# Side-chain edits in a minibinder against an HK97 gp10 family phage protein

The site on this *Paenibacillus* HK97 gp10 family phage protein posed a mixed chemical problem: a binder had to cover hydrophobic helical surfaces while accommodating a strand edge and nearby charges. All structures and outcomes here reflect a model's predictions, not laboratory measurements.

Target sequence: MQVKTQQDLIKFLQKLNQPIAKALSDDVARTVKQTMKEKVKEEVYDVYEPTMYSRTGVLGSEESMKSELINETTLVVENVRSDGDRNVAEVVESGQNYQFGFEYAGVPRPFTEATREELRNTGAHKAAMYKGLKSQGITLK

Starting binder: EIHISAKGVRNMIALEAIADAIEILSEAEKETDDPEEKEELRKEIEALEKAEEKYKKEIDDML

A model of the two together, with the target as the first chain:
């Protein structure tokens, strides 16, 4: 679409929302989840002896990771691992509210914050966004 | 929760489109002899320049 008026610009931006949402939901979400999987391994599994959480790898699996667009331009990724009413992801992240004398109780394992820091340091989420747009014919300079 | 915002990326795409539009309209304004057409083109260029300023303020790093 060739933009020549402000009305053209508005229509152009509305048409961008779909390819942006697709890149966020596909390439960006995949990259964030993969980074989180790596940080769960590094911050939780590799630091401590195997636990019930690490025996199945569920905390570090994409099955435990929910991604959702909260508006046309914003993706949220969260580890929602739970065991019944117990929010396992929060317990592991904070080191608080472990059940029954768990050996590593009181030790934060901040895999979500480590994920955010890794993305900030590497720019992998930005690279994924550019790749997702490029695959749809949109190249950023 | 990790929040990823593509608002800055959308704005960068908009800025490229605005720059292209301003170039096209400026050439058309230069080529026409009709004073009414010149004024209409200049008004549209000014509107696009205001939009350009707005989108430059909203660029971020996605995190």
């Amino acid at each position: 679409m060739q933009v020549k008026t402000q009305q053209d610009l508005i229509k152009f931006l509305q048409k961008l929302n779909q390819p942006i949402a697709k890149a966020l939901s596909d390439d960006v979400a995949r990259t964030v989840k993969q980074t989180m999987k790596e940080k769960v391994k590094e911050e939780v599994y590799d630091v401590y002896e195997p636990t019930m959480y690490s025996r199945t790898g569920v905390l570090g699996s994409e099955e435990s990771m929910k991604s959702e667009l909260i508006n046309e331009t914003t993706l949220v990724v969260e580890n929602v691992r739970s065991d019944g009413d117990r929010n396992v992801a929060e317990v592991v992240e904070s080191g608080q509210n472990y059940q029954f004398g768990f050996e590593y109780a009181g030790v934060p394992r901040p895999f979500t914050e480590a994920t955010r820091e890794e993305l900030r340091n590497t720019g992998a989420h930005k690279a994924a966004m550019y790749k997702g747009l490029k695959s749809q014919g949109i190249t950023l300079k | 929760e990790i929040h990823i915002s593509a608002k800055g990326v959308r704005n960068m795409i908009a800025l490229e489109a605005i720059a292209d539009a301003i170039e096209i309209l400026s050439e058309a304004e230069k080529e026409t002899d009709d004073p009414e057409e010149k004024e209409e083109l200049r008004k549209e260029i000014e509107a696009l320049e205001k939009a350009e300023e707005k989108y430059k303020k909203e660029i971020d790093d996605m995190l």

The 63-residue binder comprised a short strand and two helices. Each mutant was made from, and compared with, the working design, meaning the best so far. Residues belong to the binder unless assigned to the target.

## 1. A6Y/R10S

A6Y/R10S scored far below the starting design and yielded no reliable pose. Loop residue A6 had nestled against target L24, T73 and M129, while R10 in the first helix hydrogen-bonded to target N17 and paired with target E72. Tyrosine may have been too bulky, or serine too short.

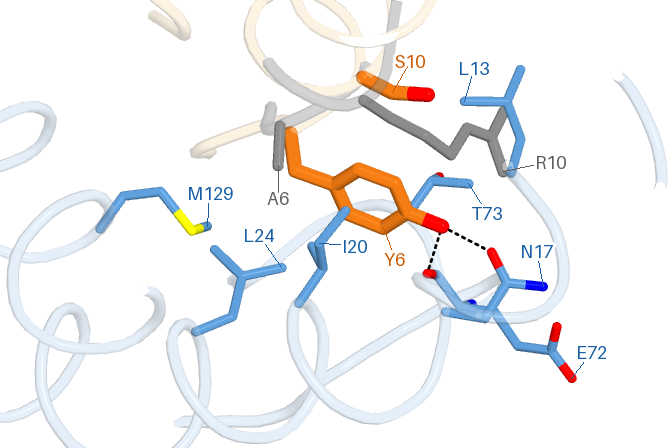
A6Y/R10S near target N17, L24, E72 and M129, with old side chains gray, new ones orange and target residues blue. The close-ups each come from a single predicted structure, whose polar contacts are dashed; some don't hold up in repeat predictions, and the text doesn't count them.

## 2. R10K/A17T/E44D

R10K/A17T/E44D was predicted to be neutral and was not kept. Lysine preserved contacts with target L13, N17 and I20 but lost the salt bridge, suggesting that this pairing was dispensable. T17 additionally reached target L9, while the shorter D44 lost a hydrogen bond to the target Q6 backbone.

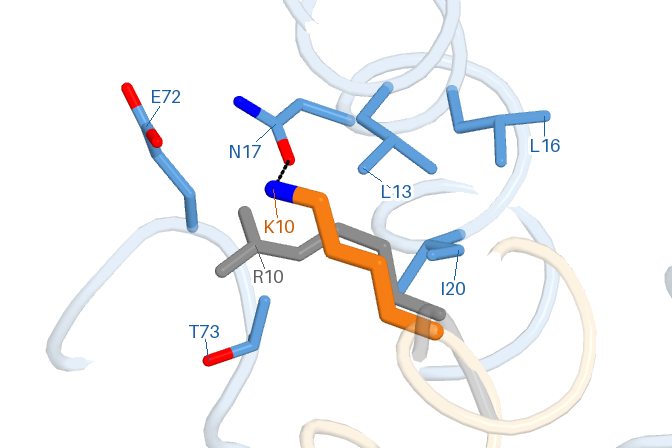
R10K beside target L13, N17, I20 and E72.

## 3. R10Y/A51L

R10Y/A51L scored about level with the working design, which stood. Tyrosine lay against target L16, N17 and I20 and hydrogen-bonded to the target L13 backbone, plausibly replacing arginine's mix of packing and polarity. L51, in the second helix, found no consistent partner.

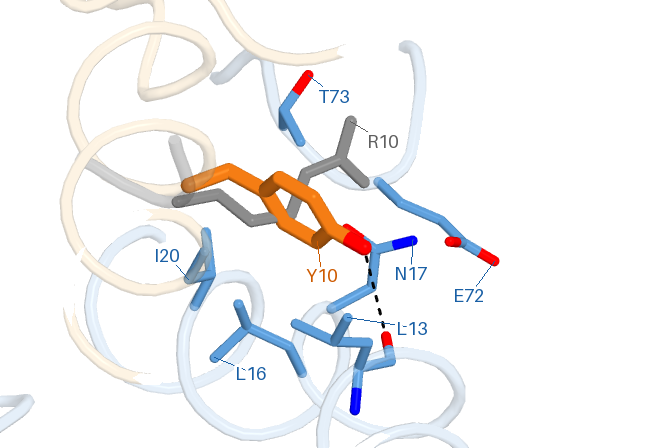
R10Y beside target L13, L16, N17 and I20.

## 4. I2L/I4F/S5N

The strand edits I2L/I4F/S5N were neutral in prediction and were not adopted. Backbone pairing with target L75 and V77 persisted. L2 added target R116, and F4 added packing against target L75, V77 and L119, while N5 remained peripheral. Broader contact thus brought no evident gain.

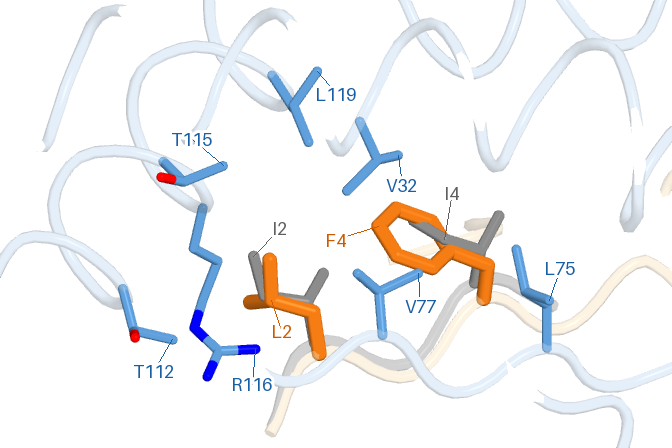
I4F and I2L among target V32, L75, V77, R116 and L119.

## 5. I2L/A14R/L63K

I2L/A14R/L63K was predicted to be deleterious. The binder adopted a different pose, with L2 against target V28, H125 and M129, and R14 against target T74 and V76. The terminal lysine lost leucine's contacts with target L119, R120 and H125. Because mutant 4 tolerated I2L, the new charges at formerly hydrophobic contacts were the likelier cause.

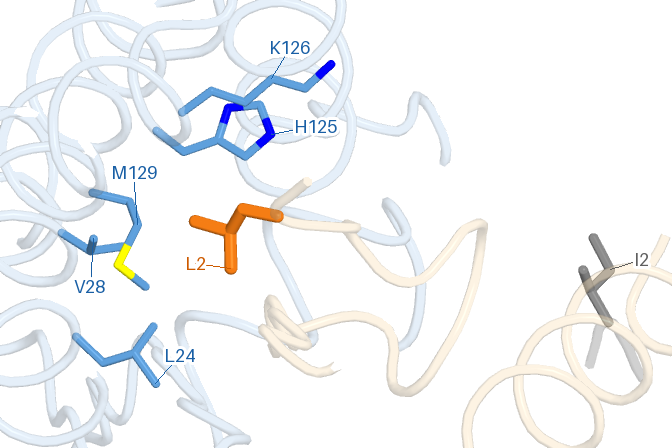
I2L near target V28, H125 and M129, with the old binder laid onto the new pose.

## 6. A6L/L25M/M62H

A6L/L25M/M62H scored below the working design. L6 kept its backbone hydrogen bond to target T73, but H62 lost methionine's packing against target H125, K126 and M129, and M25 left target K4. Crowding at position 6 or a less hydrophobic tail could have been responsible.

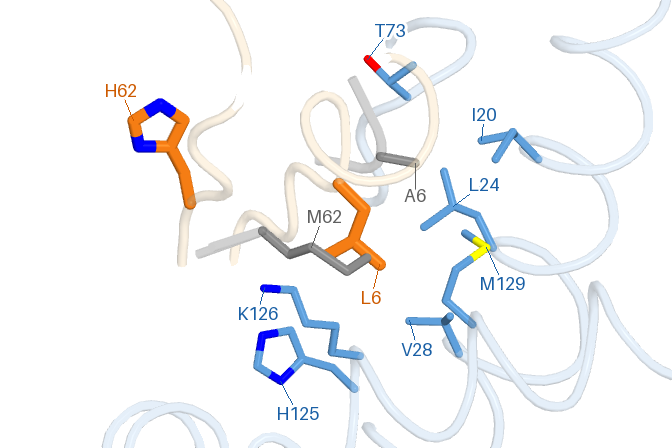
A6L and M62H near target L24, T73, H125, K126 and M129.

## 7. I4L/K7R/A51V

I4L/K7R/A51V was predicted to be beneficial and became the working design. L4 traded packing against target V28 for target L75 while preserving the strand pairing. R7 and V51 settled against target T73 and L9, respectively, which their predecessors had only grazed. These conservative changes may have refined the fit, although none was tested alone.

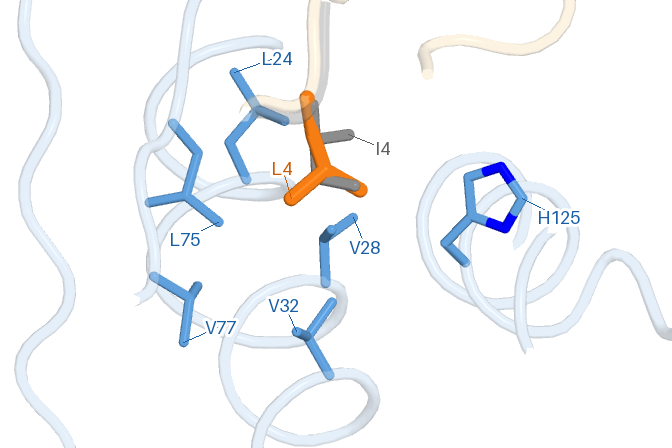
I4L among target V28, V32, L75 and H125.

## 8. V9I/L63N

V9I/L63N scored far below the new working design. I9, in the first helix, added target Y130, but polar N63 no longer engaged target L119, R120 or H125, and L4 lost packing too. As in mutant 5, the result suggested that the terminus needed a hydrophobic side chain, though V9I may have contributed.

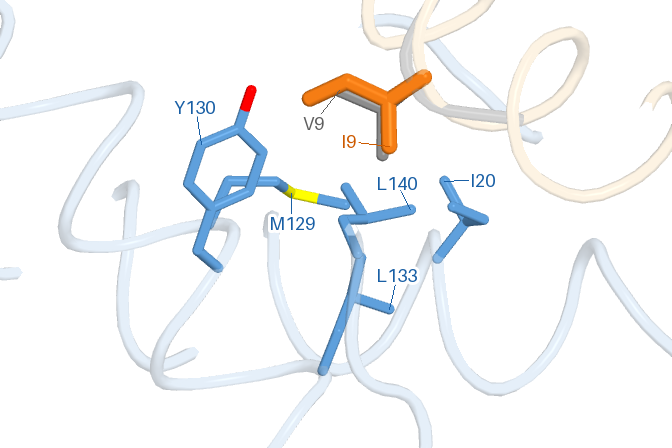
V9I beside target M129 and Y130.

## 9. I2T/R10L/D61N

The prediction for I2T/R10L/D61N was strongly deleterious. Threonine maintained strand pairing but lost packing against target T112 and T115. Leucine could not replace arginine's hydrogen bond to target N17, and uncharged N61 gave up the tail's salt bridge with target R120. These losses may have accumulated.

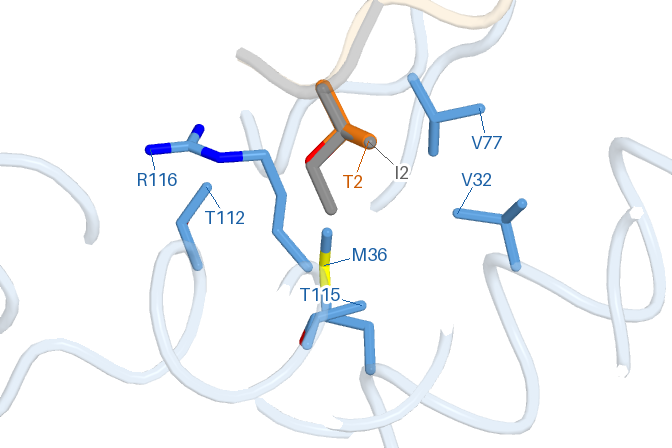
I2T near target V77, T112, T115 and R116.

## 10. R10L/L63F

R10L/L63F scored below the working design. F63 retained the terminal contacts and added target R116, whereas L10 kept target L16 and I20 but lost L13, N17 and T73. The missing polar reach at position 10 was a plausible cause, although L4 also lost packing.

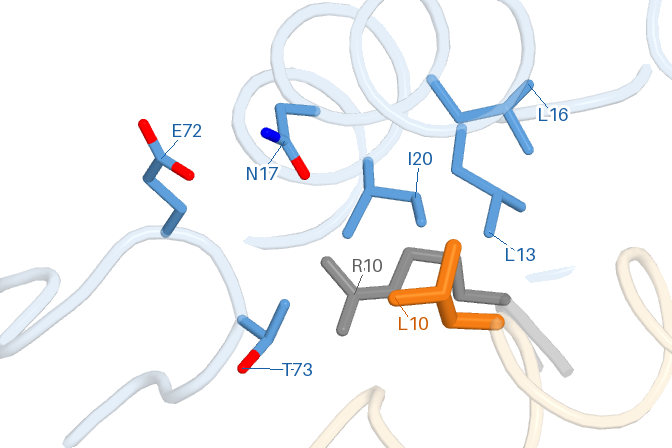
R10L beside target L13, L16, N17 and I20.

## 11. A6W/E44Y/L48E

A6W/E44Y/L48E was predicted to be strongly deleterious. The pose shifted, placing W6 against target R116, L119 and H125, away from alanine's former site. On the second helix, Y44 met target L9 and F12, and E48 hydrogen-bonded to target N17. Strand contacts were lost, possibly because tryptophan could not fit the original arrangement.

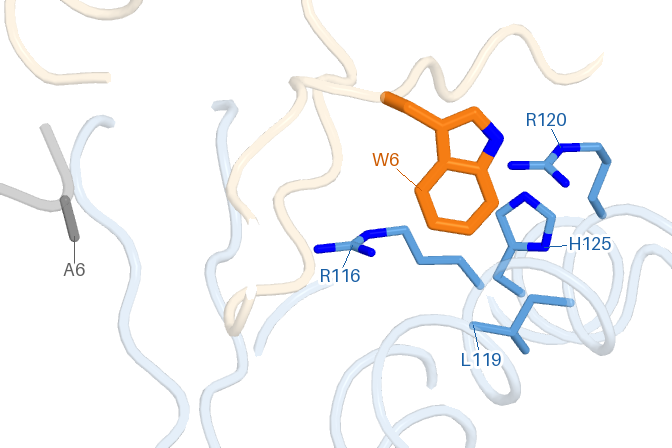
A6W near target R116, L119 and H125, with the old binder laid onto the new pose.

## 12. L4I/A6Y/A14V

L4I/A6Y/A14V scored far below the working design, and the binder could not be placed with confidence. L4I merely restored the starting residue, while A14V enlarged a side chain near target L9, F12 and L13. Tyrosine at position 6, shared with mutant 1, was the leading suspect.

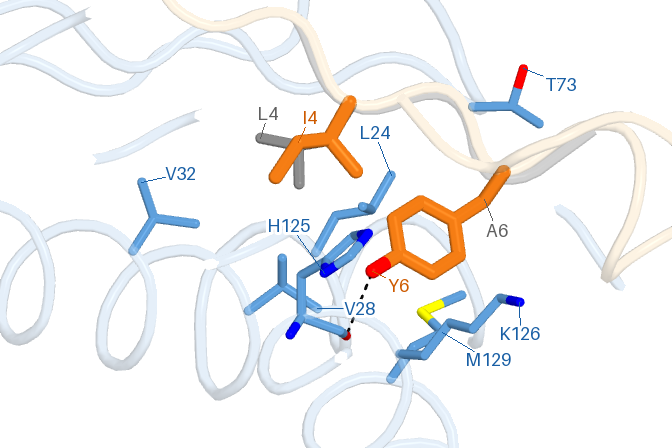
L4I and A6Y among target L24, V32, T73 and M129.

## 13. R10E/I13D/A14G

Predicted to be strongly deleterious, R10E/I13D/A14G gave no dependable pose. I13 had occupied a hydrophobic patch formed by target F12, L16, I138 and L140, where burying aspartate would probably be costly. Charge reversal at position 10 and helix-weakening glycine may have compounded this.

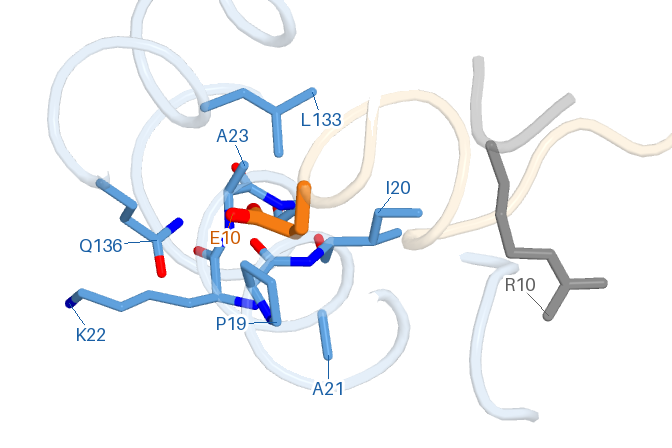
R10E near target P19, I20 and A21, with the mutant laid onto the earlier design's pose.

## 14. A6H/I18Q/E44Y

A6H/I18Q/E44Y scored far below the working design and left the pose uncertain. Histidine enlarged position 6, glutamine made a partner of target L9 polar, and tyrosine replaced the glutamate that bonded to the target Q6 backbone. Their effects could not be separated.

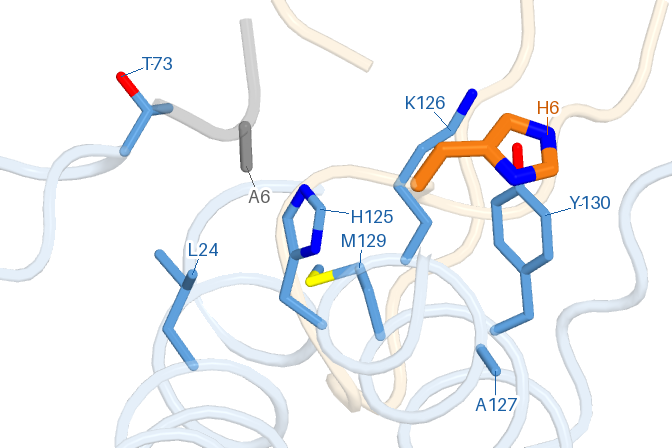
A6H near target L24, T73 and M129, with the mutant laid onto the earlier design's pose.

## 15. I2A/R10W

For I2A/R10W, the predicted effect was strongly deleterious, and no convincing pose emerged. Alanine removed most of the side chain that had covered target T112 and T115. Rigid tryptophan may also have fitted poorly near target N17, although tyrosine had been tolerated there.

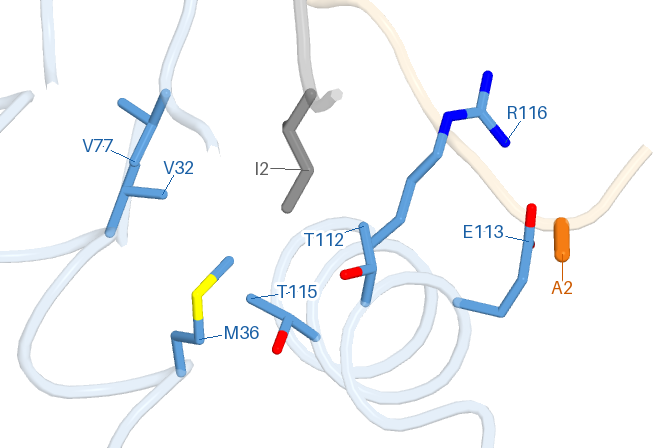
I2A near target V77, T112 and T115, with the mutant laid onto the earlier design's pose.

## 16. I2L/L48F

I2L/L48F scored above the working design and replaced it. L2 kept its strand pairing and added target R116. Where L48 had touched only target Q6, the phenyl ring spread across target V3, K4, T5, Q6 and L9. This wider coverage plausibly explained the gain, given that I2L had appeared in a neutral mutant, but neither edit was isolated.

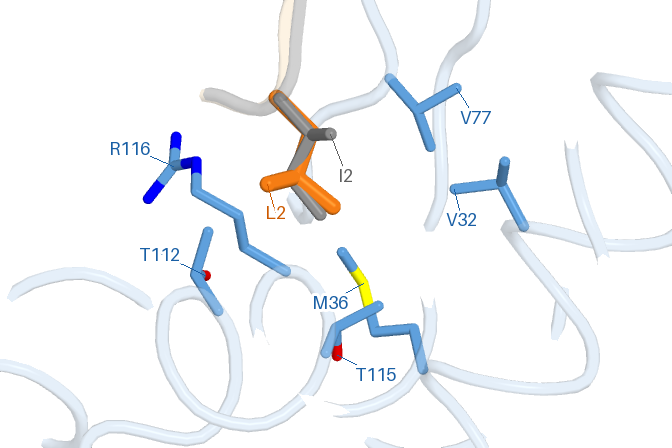
I2L beside target V77, T112, T115 and R116.

## What the target wants from a binder

The best design overall was mutant 16, which carried I2L/I4L/K7R/L48F/A51V and scored above the start with a confidently predicted interface.

Final binder: ELHLSARGVRNMIALEAIADAIEILSEAEKETDDPEEKEELRKEIEAFEKVEEKYKKEIDDML

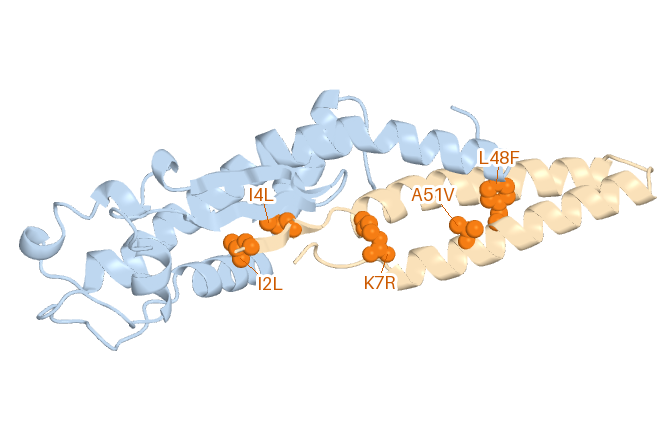
The final complex, with the target pale blue, the binder pale orange and side chains that differ from the start as orange spheres.

The predictions favored a strand paired with target L75 and V77, bearing sizeable hydrophobic residues at positions 2 and 4 and followed by a small alanine at 6. In the first helix, position 10 suited a side chain able both to pack and to hydrogen-bond (arginine, lysine or tyrosine), while nonpolar I13 and I18 covered target F12, L16 and L9. V51 and aromatic F48 engaged the target's N-terminal region. In the tail, hydrophobic M62 and L63 lay around target H125, and acidic D61 paired with target R120.

Changes to avoid, inferred from combined edits, were bulk at position 6, small side chains at 2, loss of polar reach at 10, and charged or polar replacements at 13, 14, 18, 62 and 63.